Mutating a minibinder against a RelE/ParE family toxin

The target is a bacterial type II toxin-antitoxin system toxin of the RelE/ParE family.

Target sequence: MRYEVVITRSAERELKSLSVAVAQRIGDRLRALANGQHPGQARRLKGSANFRLRVGDYRVIYTVEDQSRRVTILAIGHRRDVYKDR

Starting binder, a 92-residue minibinder: MDEVKIYWEKDGDNPRLVGPVPDNASDKEEKSGYLLLMIMANKRVQKELKKLSKEKRNKIMKELYDIVYDNIDKKSPDEIVDLVIEEVKKNQ

Predicted structure:
């Protein structure tokens, strides 16, 4: 069963300014998530349902809701700009 | 909520970023759909798409998908974006 992948307006804005080559790599990882594949580089953020996935110099923050079969992309940003603690 | 959805569907609801992908899509078909979605989000592409009516945007999605599909193994993502933009401009 495939998961629905939803991108927030905030994450979409970040996609707009990426090179298409970087965006393609992110798309490949989103496709894997939609097919129920957990990439080995994904880490659950401590104390939350959020996951962080690295794609080159970028990080993708997302949630997974198994009951609704939905993956929500919350944020996409350069590693220096996507710090949870900030 | 203003969310942009990425999913597979045979009959898209308005508005949609991902064009139709058949059930049991091949790996190439899936990759091409996701690349098209990423290309559709690109700021250069959006600038040209906004010049089209909603109906024209929906009508050309299959052609844009075919451009991506036919070139994904042959051209760089930047070259594919240029082809997509050219096709969008032809429909303005």
């Amino acid at each position: 069963m495939r998961y629905e992948v939803v991108i927030t307006r905030s994450a979409e804005r970040e996609l707009k300014s990426l090179s298409v080559a970087v965006a393609q790599r992110i798309g490949d990882r989103l496709r894997a998530l939609a097919n129920g594949q957990h990439p080995g580089q994904a880490r659950r953020l401590k104390g939350s349902a959020n996951f962080r996935l690295r794609v080159g110099d970028y990080r993708v923050i997302y949630t997974v809701e198994d009951q609704s079969r939905r993956v929500t992309i919350l944020a996409i940003g350069h590693r220096r700009d996507v710090y949870k603690d900030r | 909520m203003d969310e942009v959805k990425i999913y597979w569907e045979k009959d898209g609801d308005n508005p949609r970023l991902v064009g139709p992908v058949p059930d049991n899509a091949s790996d190439k078909e899936e990759k091409s759909g996701y690349l098209l979605l990423m290309i559709m989000a690109n700021k250069r592409v959006q600038k040209e798409l906004k010049k089209l009516s909603k109906e024209k945007r929906n009508k050309i999605m299959k052609e844009l998908y075919d451009i991506v599909y036919d070139n994904i193994d042959k051209k760089s993502p930047d070259e594919i974006v240029d082809l997509v933009i050219e096709e969008v401009k032809k429909n303005q």

All structures and outcomes here are computed predictions, not experimental measurements.

The first candidate carries I to L at position 6: a worse binder, by prediction. In the binder's N-terminal loop, I6 makes a backbone hydrogen bond with target V5 and rests against target I7, whereas L6 keeps no lasting contact. Isoleucine's beta-branching favors an extended backbone, which may support this pairing. The starting design remains the incumbent.

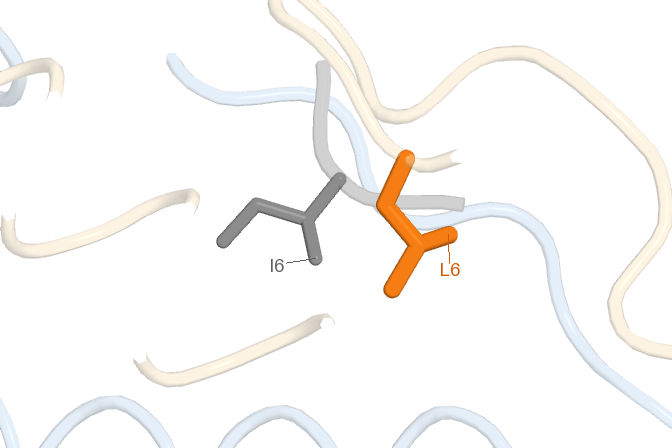
I to L at binder position 6, with the old binder overlaid on the new pose and no target residue near enough to draw; close-ups show old side chains in gray, new ones in orange and target residues in blue. Dashes in these pictures mark polar contacts in a single prediction; only those that persist from model to model count as bonds in the text.

With N to D at position 14 and G to L at position 19, the predicted association improves. Both lie in the binder's second strand and previously had no stable contact. D14 now lies against target R9, a suitable partner for an acid, and L19 forms a backbone hydrogen bond with target V5. Binder E9 also gains a salt bridge to target R70. Neither mutation can be credited alone, and both enter the new incumbent.

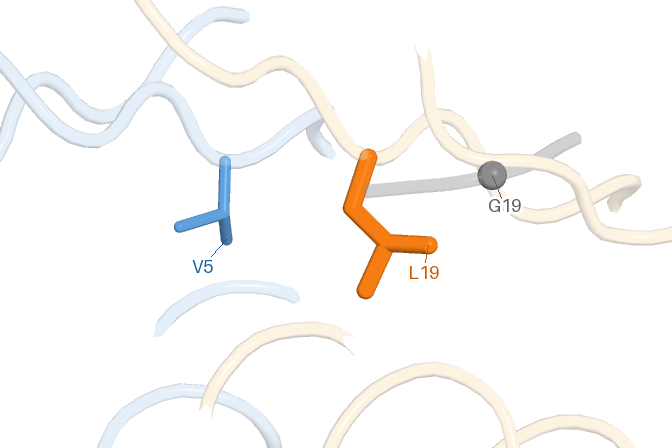
G to L at position 19 beside target V5, with the old binder overlaid on the new pose.

Two changes are made to the binder: R to K at position 16 and D to Y at position 23. The predicted outcome is a steep decline. In the incumbent, strand residue R16 lies across target V6 and T8, and loop residue D23 hydrogen-bonds to the backbone of target R2. The candidate cannot be placed reliably on the target, so the cause is unresolved, and it is dropped.

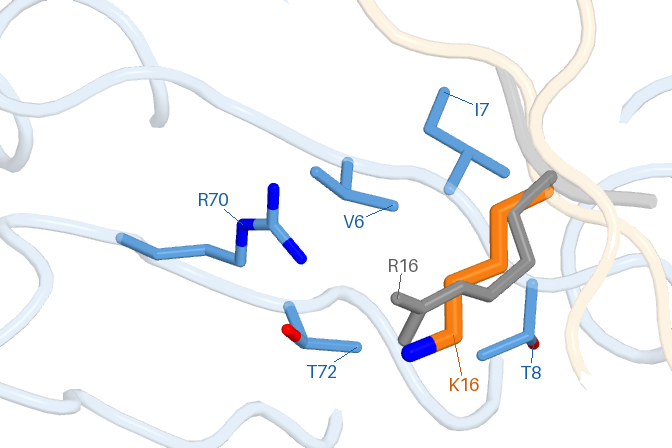
R to K at position 16, with target V6, I7, T8, R70 and T72.

Mutating E to L at position 9 and P to K at position 15 is expected to make the binder bind much worse. Leucine in the first strand cannot keep the salt bridge to target R70, and K15 only grazes the target around R9. Binder L19 also loses its backbone bond to target V5, suggesting disturbed strand pairing. The incumbent stays.

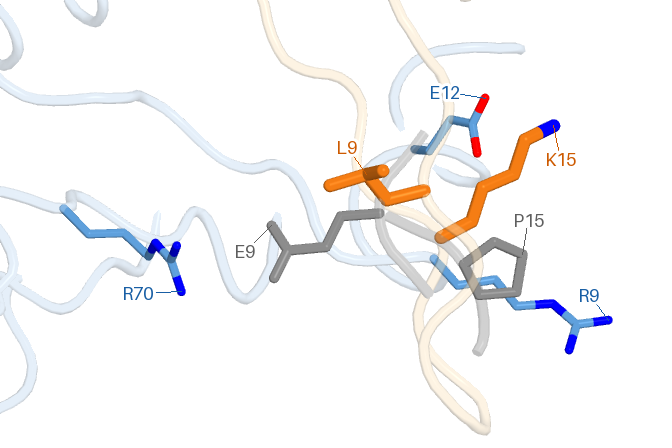
P to K at position 15 and E to L at position 9, with target R9, E12 and R70.

The next candidate carries Q to N at position 46: a better predicted binder. From the second helix, Q46 hydrogen-bonds to target E12. N46 keeps that bond and also bonds to and packs against target K16, although binder K43 loses its backbone bond to K16. The shorter amide seems well placed to bridge the two charged residues. This becomes the incumbent.

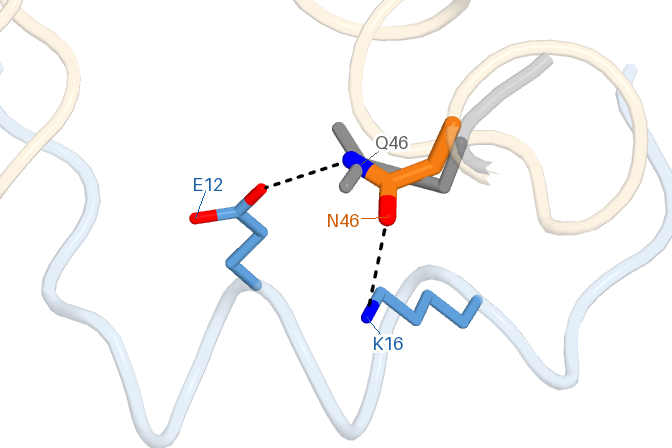
Q to N at position 46, with target E12 and K16.

With M to L at position 40, the modelled association improves. In the first helix, M40 has no persistent target contact and L40 merely brushes target E12. Binder E9 no longer sits close to the like-charged target E4, but the contacts offer no clear explanation. The mutation is carried forward.

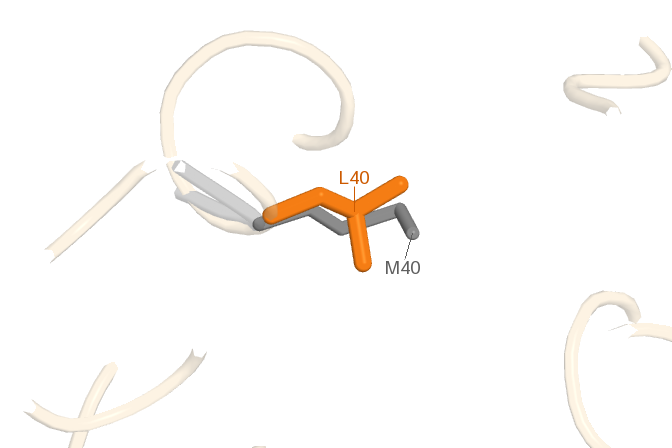
M to L at position 40, with no target residue near enough to draw.

The binder next receives P to S at position 15 and N to H at position 91. The predicted outcome is essentially no change. Serine, like proline, only skims target R9, and position 91 in the fourth helix engages the target in neither form. The incumbent is retained.

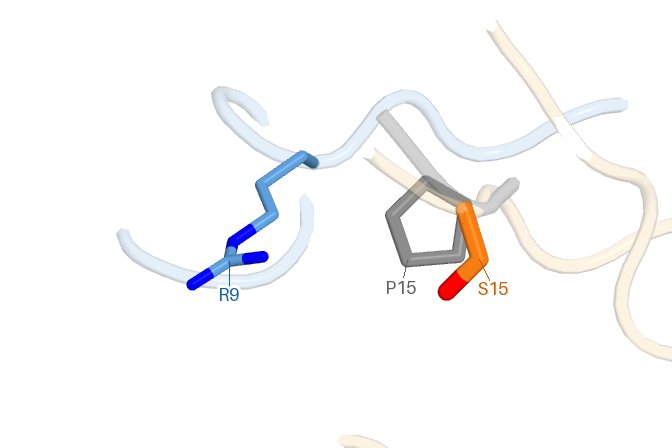
P to S at position 15, with target R9.

Together, R to Q at position 16, L to F at position 37, R to K at position 44 and N to Q at position 46 are predicted to make binding much worse. Q16 gives up the packing on target V6 and T8, and Q46 loses hold of target E12 and K16. F37 meets target I7 as leucine did, while position 44 stays disengaged. The losses at 16 and 46 are plausible causes, though neither is isolated. The set is discarded.

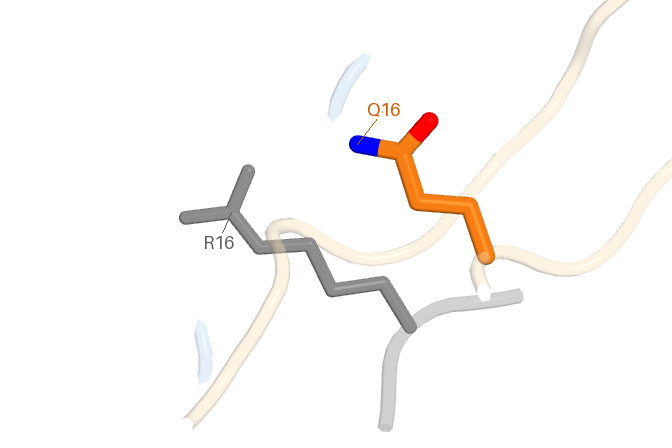
R to Q at position 16, with the old binder overlaid on the new pose and no target residue near enough to draw.

Another candidate carries Y to S at position 34: a far worse binder in the prediction. From the first helix, Y34 packs against target V5, L30 and R31, a surface serine hardly reaches. Binder L19 and P22 also lose their hydrogen bonds to target V5 and R2. The ring probably anchors the helix and steadies the neighboring strand. Tyrosine stays.

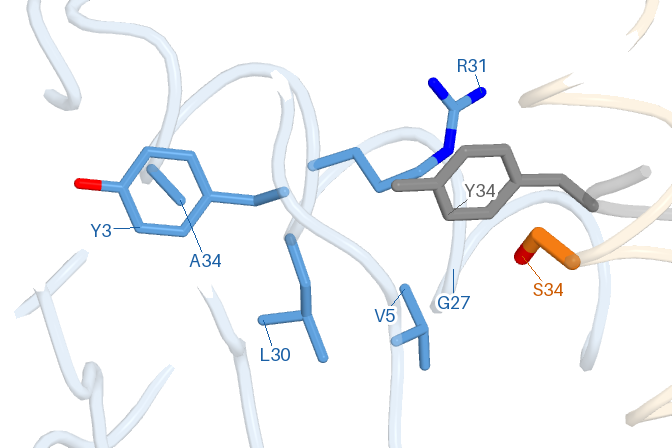
Y to S at position 34, with target Y3, V5, G27, L30, R31 and A34.

With L to K at position 17, the predicted association deteriorates sharply. L17, in the second strand, makes a backbone hydrogen bond with target I7, and the lysine variant yields no trustworthy complex. Lysine has the same backbone groups, so its charged side chain is the likely problem, perhaps because it would be buried. The incumbent stands.

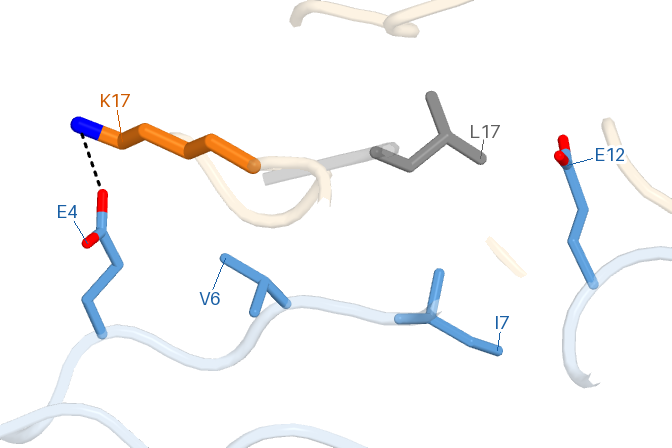
L to K at position 17, with target E4, V6, I7 and E12.

A single change is made to the binder: E to A at position 9. The computed outcome is a large decline. The salt bridge to target R70 disappears, and binder R16 leaves target V6 and approaches the like-charged target R9. As with leucine here, removing the acid seems to unsettle the strands. The mutation is not kept.

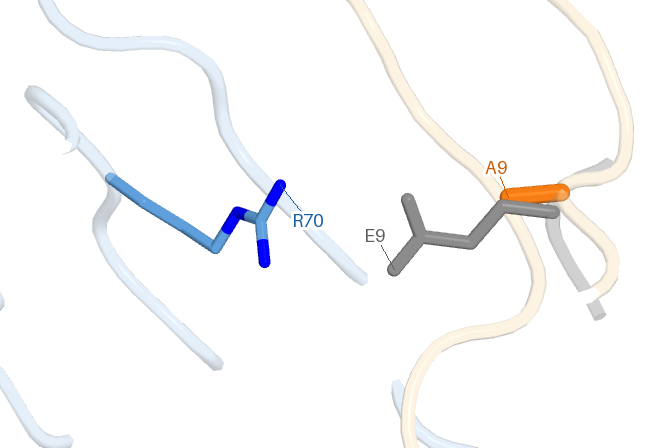
E to A at position 9, with target R70.

Combining P to T at position 20, D to E at position 27, N to Q at position 46 and K to L at position 54 is expected to leave binding about the same. Position 20 still only grazes target E4, and 27 and 54 make no lasting contact. Q46 keeps target E12 but releases K16. Asparagine's earlier advantage may thus depend on context or be offset here. The incumbent is unchanged.

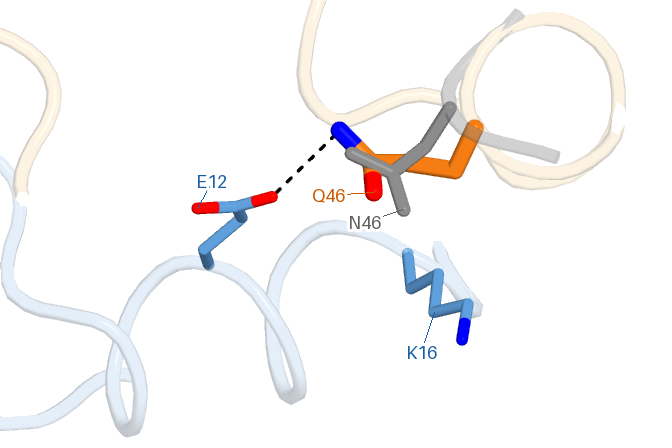
N to Q at position 46, with target E12 and K16.

The following candidate carries Y to F at position 34: a worse predicted binder. F34 retains target V5, L30 and R31 and adds G27 and A34, while binder E9 again nears target E4. The decline is milder than with serine, consistent with the ring doing much of the work, but the contacts at 34 do not explain the hydroxyl's value. Tyrosine is retained.

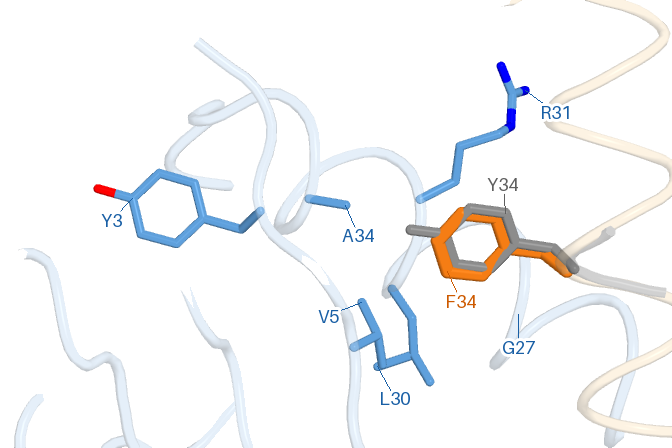
Y to F at position 34, with target Y3, V5, G27, L30, R31 and A34.

With E to N at position 30 and K to Q at position 43, the modelled association deteriorates greatly. E30, in the first helix, forms salt bridges with target R2 and R31 and a hydrogen bond with target N35; neutral N30 only rests on R31. Q43 stays against target K16 and adds a backbone bond, though binder N46 loses its bond to K16. The missing charge at 30 is the likelier cause, but is not tested alone. Both mutations are dropped.

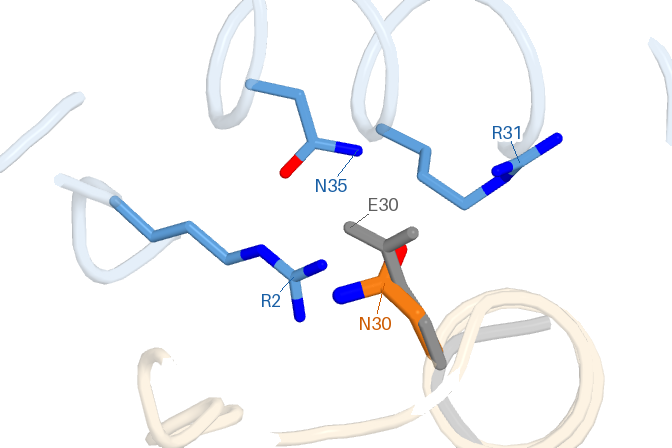
E to N at position 30, with target R2, R31 and N35.

The binder then receives M to S at position 1, P to S at position 15, N to S at position 24 and D to E at position 78. The predicted outcome is an improvement. The serines are as marginal to the interface as the residues they replace. In the fourth helix, the longer E78 packs against target V20, which aspartate only brushed. That reach may help, but credit belongs to the set, which forms the new incumbent.

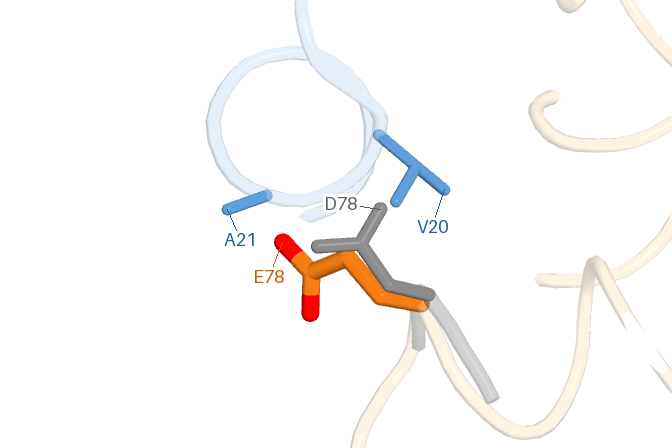
D to E at position 78, with target V20 and A21.

Mutating K to R at position 43 is predicted to make the binder bind no differently. Both long side chains lie against target K16 from the second helix, suggesting that either supplies the packing needed. The incumbent keeps lysine.

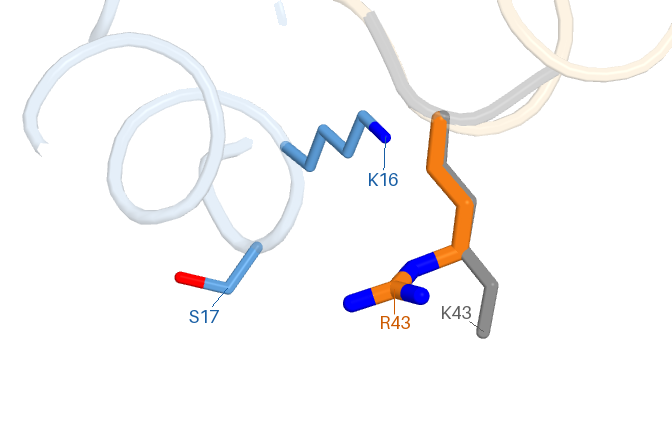
K to R at position 43, with target K16 and S17.

The best design is this incumbent, with a confidently modelled interface and far better predicted binding than the start. It carries S1, D14, S15, L19, S24, L40, N46 and E78.

Final sequence: SDEVKIYWEKDGDDSRLVLPVPDSASDKEEKSGYLLLMILANKRVNKELKKLSKEKRNKIMKELYDIVYDNIDKKSPEEIVDLVIEEVKKNQ

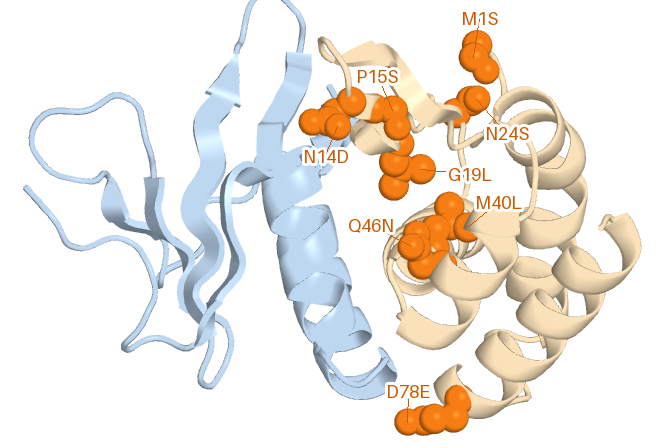
The final complex, with the target pale blue, the binder pale orange and side chains that differ from the start as orange spheres.

Against this target, the predictions favor a strand paired along the target's exposed strand, with binder L17 and L19 making backbone bonds to target I7 and V5, and the following loop holding target R2. Beside it, they favor a helix with tyrosine at 34 against target V5, L30 and R31. Binder L37, M38 and A41 extend this nonpolar face over target I7 and L15, though their individual worth is untested.

Around that core, the predictions favor acids facing the target's arginines: binder E9 at R70, most clearly, along with E30 at R2 and R31 and D14 at R9. They also favor asparagine at 46 between target E12 and K16, leucine at 40, and possibly glutamate at 78 against target V20. Position 43 accepts lysine or arginine. They disfavor removing the acid at 9, placing lysine at 17, and stripping the ring or even the hydroxyl from 34. R16 is best kept too, although its replacements were only tried alongside other mutations.